The target is the HTH IS408-type domain of the putative transposase y4uI from Sinorhizobium fredii.

Target sequence: VREILKLRLDVGLSNRIIAKQLGVGETSVRDTLKRLHREGLTWPLPDTISDRELEQRLYGTPGKKAGRRKQSEPDWSAVAREL

Starting antibody Fv, numbered sequentially along each chain: VH: EVQLVESGGGLVQPGGSLRLSCAASGFTFSNFWMNWVRQAPGKGLEWVGEIGNKKKGGTTHYAESVKGRFTISRDDSKNSLYLQMNSLKTEDTAVYYCARRRNLNYDVPGPGPRESPWGQGTTVTVSS VL: DIVMTQTPLSLSVTPGQPASISCKSSQSLEDDDDVDLLNWVLQKPGQSPQRLIYEAYLRTSGVPDRFSGSGSGTDFTLKISRVEAEDVGVYYCMQERKLLTFGQGTKLEIK

A model of the two together, with the target as the first chain:
């Protein structure tokens, strides 16, 4: 999770390039950014927020289901674990 | 810190010429498209033109109101952007800003979450 | 060119009350990466413009969370949950999908 945010917001890579570099889906990259905004978090994060705390804040609540992605809907818990 | 500092503004008569400069620091200048934006007294922001980055060979585009009179150039070795203004008209009276364009689809460092850089502006007054 | 239409053009707000500004574009602002290339810019009196929001909803560093952006495609909104005296100025939407274009600006004043 933190690495996606660093690459997107500090380094400025596109969602597509980040997905390729980290071996994750582009949807996962976009969803991480949307979750950051939804949780009211601002980049750069305070140094006191651990990777585990960040993961819990973005992915620790029940995931949302997007109806338009029924066949390839991401497992939010799996996305968080991979980051 | 990203900084853009414009200079070269002044008072000039109609038909005259001025050359504006924008000194850039705090980022890899050659990777970014750059823009000139102006604001006439009491008016909104107006795009003047752009110049592409090194990868795009410095391709330029201009607003119709300045096409043929203004020329944008850059010197990546000096981290500098220029606006040559010829055949100036009273309608060109404005504060001129340089602005950095975002750069997301490159595999090199781009703009982070830091403030979007706008310079402080330089004032051009075209008056008889 | 992409035309940006801002409403309202002027807004007078009692401190502590919310404010909302609309921006509509003549073309979709989504890029090939599904990112909406819409910015909100504030120009405070006597100052140069400063970016508040990029990519429709992401706050620039140091921007208070009372500012929020929303929308996609061609319809975008900037909201201020509780207006403060320091928020006075002119707000512009600006698109980066093609050649830069700006809305007309919305002047926010305190009642």

All structures here are predicted, and every verdict on binding is computed from them rather than measured.

## Step 1: Three tyrosines

Under heavy R102Y and light D34Y/L58Y, predicted binding to the target is probably worse. The tyrosines replace charged residues in CDR-H3 and CDR-L1 and a leucine in CDR-L2. Neither this variant nor the starting antibody can be placed reliably on the target, so contacts offer no explanation. The starting design remains the current lead.

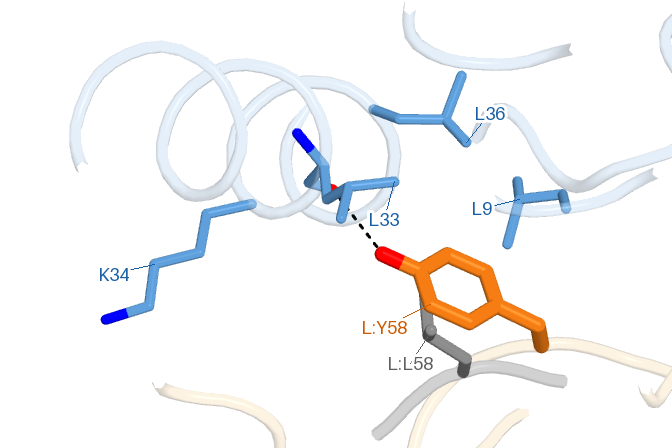
Light L58Y near target L9, L33, K34 and L36, with the old side chain in gray, the new one in orange and target residues in blue. In every panel, a dashed line is a polar contact in that particular model; the text goes by what most predictions agree on, which may be fewer bonds.

## Step 2: Two hydroxyls and a tryptophan

Heavy L104T with light D33S/S61W: a worse binder in the prediction. CDR-H3 and CDR-L1 each receive a small polar residue, while CDR-L2 gains a bulky aromatic one. The binding geometry is still uncertain, and all three mutations are dropped.

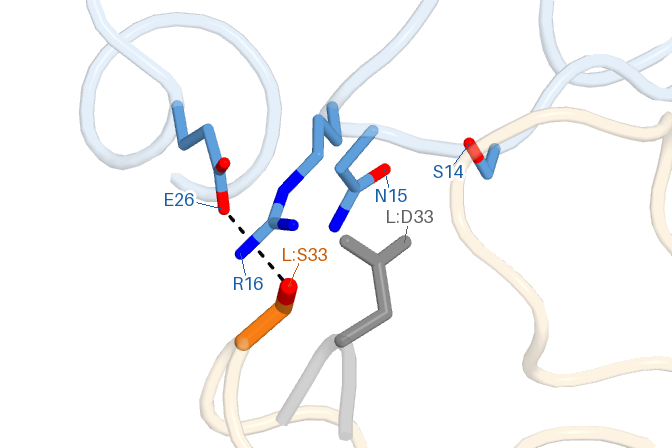
Light D33S beside target S14, N15, R16 and E26.

## Step 3: A longer acid in CDR-L1

According to the structural model, light D33E leaves binding essentially unaffected. It does yield a defined pose, in which the glutamate rests against target N15 and R16, hydrogen bonds to their backbone and forms a salt bridge with R16. It also approaches target E26, whose negative charge may offset those gains. The current lead keeps its aspartate.

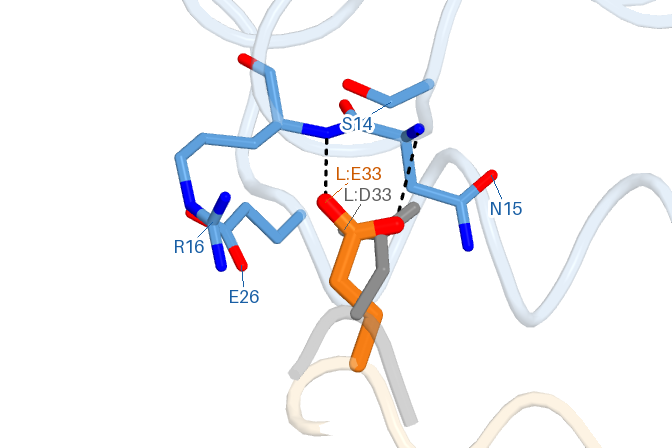
Light D33E with target S14, N15, R16 and E26.

## Step 4: Isoleucines in CDR-H3

With heavy V108I/P109I, predicted binding holds steady. The mutations add hydrophobic bulk and remove a proline's backbone constraint, but no dependable pose emerges to show what they touch. Neither is carried forward.

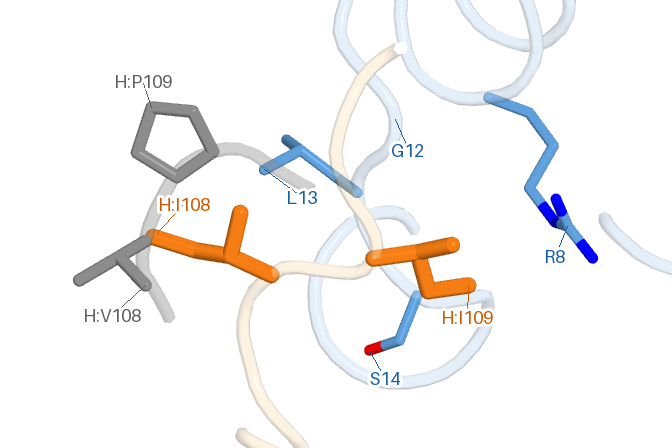
Heavy V108I/P109I near target R8, G12, L13 and S14, with the old binder overlaid on the new pose.

## Step 5: Alanine at heavy 113

What heavy P113A does, basically, is reduce predicted binding. Alanine leaves this CDR-H3 position with a freer backbone and only a methyl group for a side chain. The complex remains too uncertain to reveal a cause, and the current lead stays.

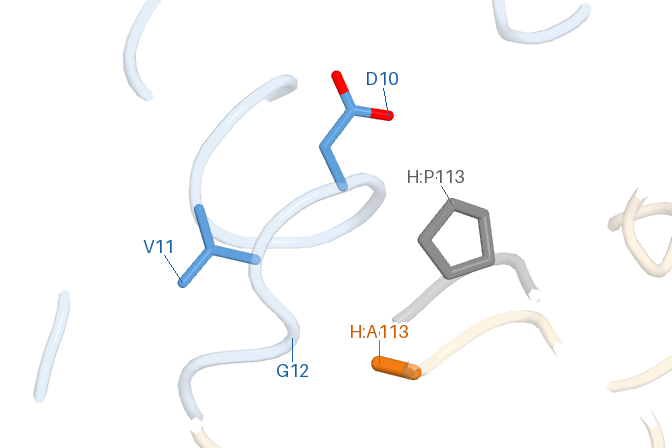
Heavy P113A near target D10, V11 and G12, with the old binder overlaid on the new pose.

## Step 6: Valine at heavy 113

According to the prediction, heavy P113V makes the binder slightly better at holding the target. The antibody now adopts a defined pose, with the valine against target L9 and G12. Since alanine fares worse than proline, removing the ring is evidently not enough, and valine's branched, nonpolar side chain probably supplies useful packing. This variant becomes the current lead.

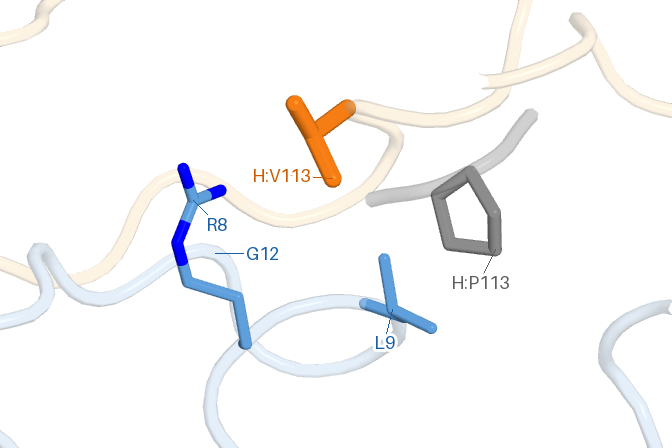
Heavy P113V near target R8, L9 and G12, with the old binder overlaid on the new pose.

## Step 7: Two charges and a phenylalanine

Under heavy G110D/P111R and light Y57F, modelled binding is better. Heavy G110 already hydrogen bonds to target V11, backbone to backbone, and aspartate extends that pairing to G12. Heavy P111 only grazes target D10 and V11, whereas arginine packs against V11.

In CDR-L2, light Y57 touches target H37, while phenylalanine also reaches L33 and K34. Losing the hydroxyl may let the ring settle more closely against this helix. The individual contributions cannot be separated, and all three mutations join the current lead.

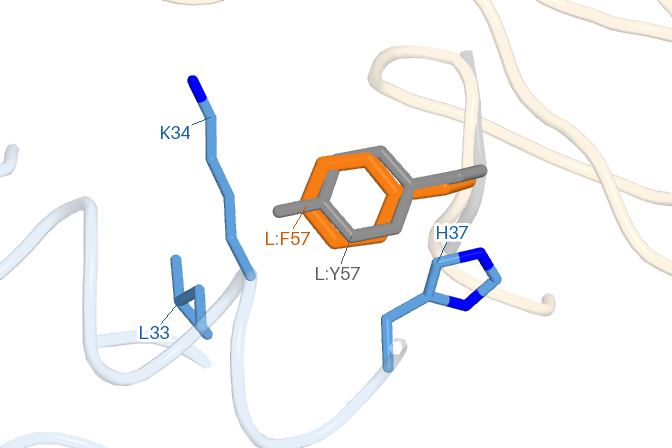
Light Y57F against target L33, K34 and H37.

## Step 8: Rings in three loops

Heavy V108Y with light D33Y/F57H: a far worse predicted binder, which no longer has a reliable pose. In the current lead, light D33 hydrogen bonds to the backbone of target N15 and R16, light F57 lies against target L33, K34 and H37, and heavy V108 merely brushes target G12 and L13.

Tyrosine may be too bulky for the aspartate's niche, and histidine too polar for the phenylalanine's patch, though the heavy mutation could also contribute. None is kept.

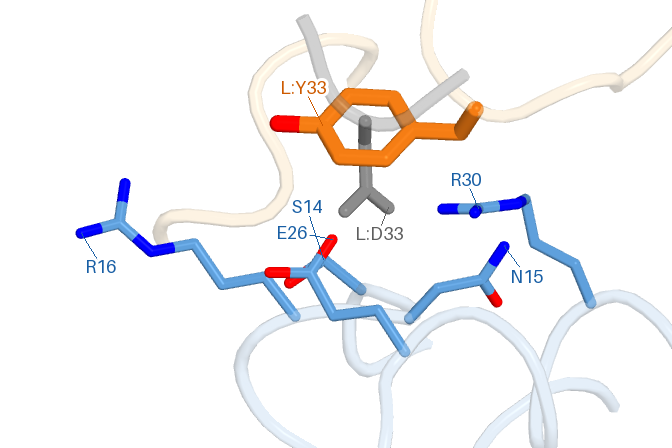
Light D33Y among target S14, N15, R16, E26 and R30.

## Step 9: Proline, tyrosine and glutamate

According to the structural model, heavy Y106P/R111Y with light D33E decreases binding. Locally, the changes look reasonable. Heavy 106 trades a glancing contact with target I17 for a backbone hydrogen bond to S14, heavy Y111 still packs against target V11, and light E33 adds a salt bridge to target R16.

Elsewhere, new contacts reach target E82 and L83, but packing is lost between heavy P109 and target V11, and between light D34 and target R30. Those losses may outweigh the gains. The current lead stands.

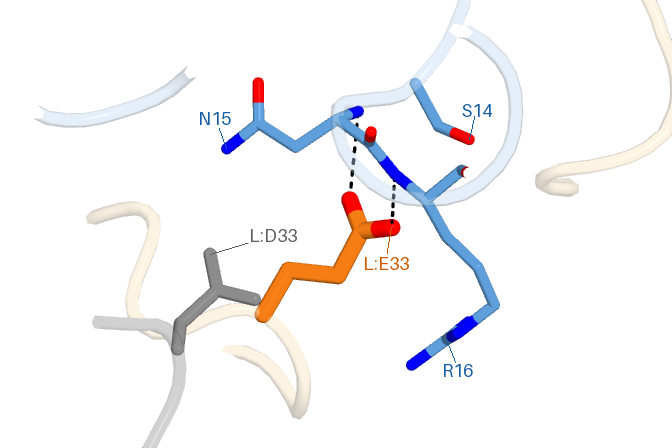
Light D33E beside target S14, N15 and R16.

## Step 10: Lysine at heavy 114

With heavy R114K, predicted binding probably weakens. This CDR-H3 arginine forms a salt bridge with target D10, hydrogen bonds to the backbone of L9 and packs against L9 and W43. Lysine retains only the salt bridge, which suggests that arginine's flat guanidinium group provides more than charge. The arginine stays.

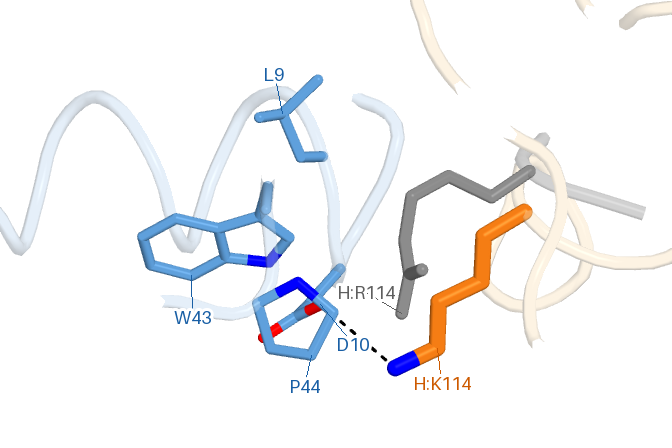
Heavy R114K near target L9, D10, W43 and P44.

## Step 11: Serine in CDR-H1

What heavy W33S does, basically, is leave predicted binding as it was. Neither side chain makes lasting contact with the target, which probably explains why such a large change in size matters so little. A few contacts shift elsewhere, and the mutation is not adopted.

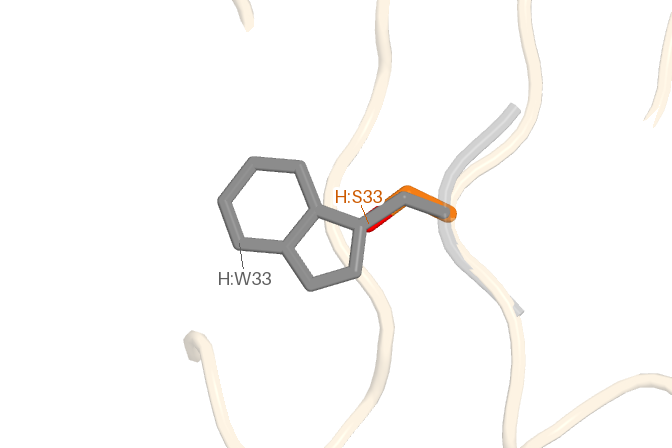
Heavy W33S, with no target residue close enough to be drawn.

## Step 12: Glutamine and isoleucine in CDR-H3

According to the prediction, heavy D107Q/P109I makes the binder worse at holding the target. Heavy 107 only skims target I17 either way. Heavy P109, however, packs against target V11 and L13, and isoleucine keeps only V11.

Despite some new contacts nearby, heavy D110 loses its backbone bond to target G12, and heavy R111 its packing against V11. Proline may help shape the loop in this pose, although P109I is never tested alone and is part of a neutral pair in step 4. Both mutations are dropped.

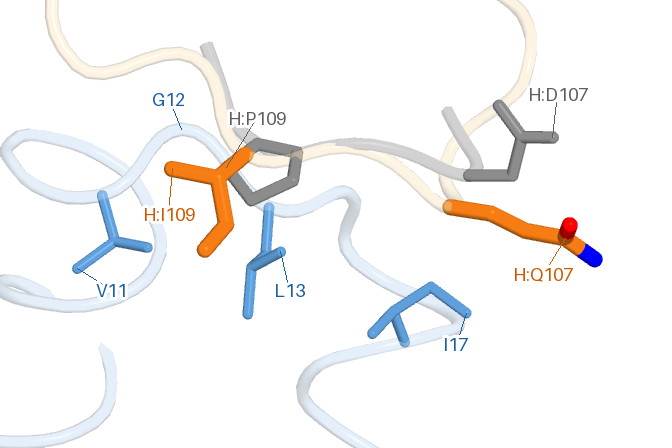
Heavy D107Q/P109I near target V11, G12, L13 and I17.

## Step 13: Light-chain charges

Under light D34R/R59H, computed binding is better. The contacts do not readily explain why. Light D34 forms a salt bridge with target R30, while arginine keeps the packing but puts like charges together.

Light H59 gives up the arginine's hydrogen bond to target T42, and light D65 in the framework takes over that role. Either mutation could be behind the gain, and both enter the current lead.

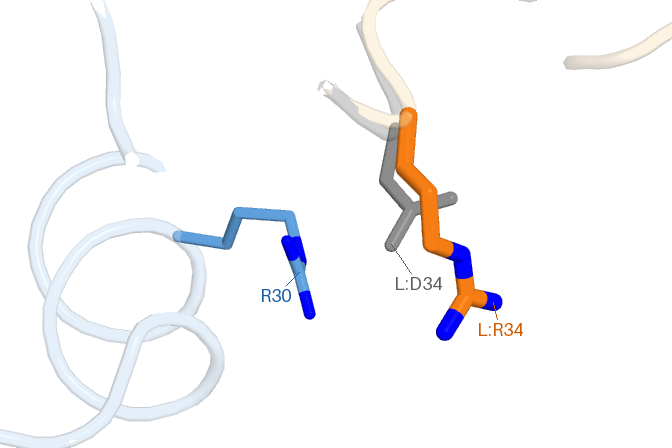
Light D34R next to target R30.

## Step 14: Threonine at heavy 115

Heavy E115T: no real change in predicted binding. Neither residue consistently touches the target. Its neighbor, heavy R114, loses the salt bridge to target D10 and moves its hydrogen bond from the backbone of L9 to that of W43, while new contacts elsewhere may compensate. The current lead is unchanged.

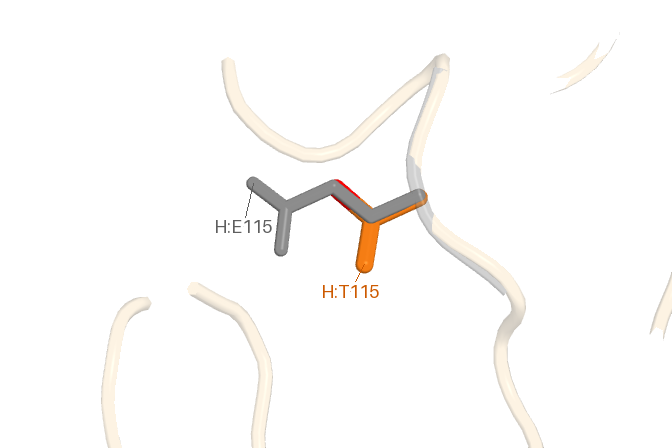
Heavy E115T, with the old binder overlaid on the new pose and no target residue close enough to be drawn.

## Step 15: An aspartate and two prolines

According to the structural model, heavy N31D/Y106P/R111P decreases binding. Heavy 31 has no stable target contact in either form. Heavy 106 shifts from target S14 to R16, which also gains a salt bridge with heavy D107.

The clearest loss is at heavy 111, where arginine packs against target V11 and pairs with its backbone. Proline, which lacks a backbone NH, hardly reaches V11, and heavy P109 loses its packing there too. That is a plausible cause, though not an isolated one. The mutations are discarded.

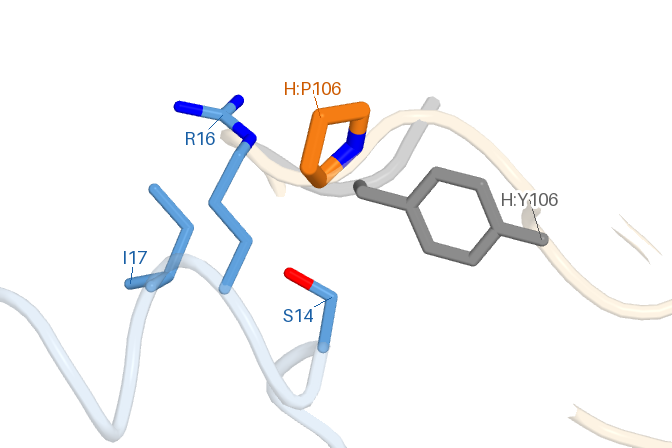
Heavy Y106P near target S14, R16 and I17.

## What this target wants

The best design comes from step 13 and carries heavy G110D/P111R/P113V and light D34R/Y57F/R59H. It is predicted to bind far better than the start, with moderate confidence in the modelled interface.

Final sequence: VH: EVQLVESGGGLVQPGGSLRLSCAASGFTFSNFWMNWVRQAPGKGLEWVGEIGNKKKGGTTHYAESVKGRFTISRDDSKNSLYLQMNSLKTEDTAVYYCARRRNLNYDVPDRGVRESPWGQGTTVTVSS VL: DIVMTQTPLSLSVTPGQPASISCKSSQSLEDDDRVDLLNWVLQKPGQSPQRLIYEAFLHTSGVPDRFSGSGSGTDFTLKISRVEAEDVGVYYCMQERKLLTFGQGTKLEIK

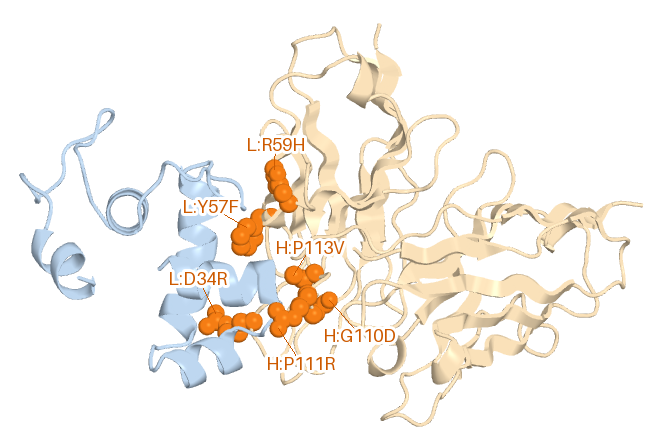
The final complex, with the target in pale blue, the binder in pale orange and side chains that differ from the start as orange spheres.

The predictions favor a CDR-H3 that follows target L9 through S14. Heavy D110 and R111 pair with the target through their backbones, so loop shape probably matters there. Around them, the favored residues are proline at heavy 109 against target V11 and L13, a branched nonpolar valine at heavy 113 against target L9 and G12, and arginine at heavy 114 to engage target L9, D10 and W43 together.

On the light chain, the models favor a nonpolar aromatic ring at 57 against target L33, K34 and H37, and an acid at 33 to meet the backbone of target N15 and R16. Light E55 adds a salt bridge to target R8, and light L58 packs against target L9. Light R34 and H59 are supported only as a pair.

The predictions argue against alanine at heavy 113 and probably lysine at heavy 114. More tentatively, because these mutations come in groups, they discourage proline at heavy 106 or 111, tyrosine at light 33 and histidine at light 57. Above all, they favor preserving the packing and backbone pairing around target V11, since a new salt bridge is no guarantee of better predicted binding.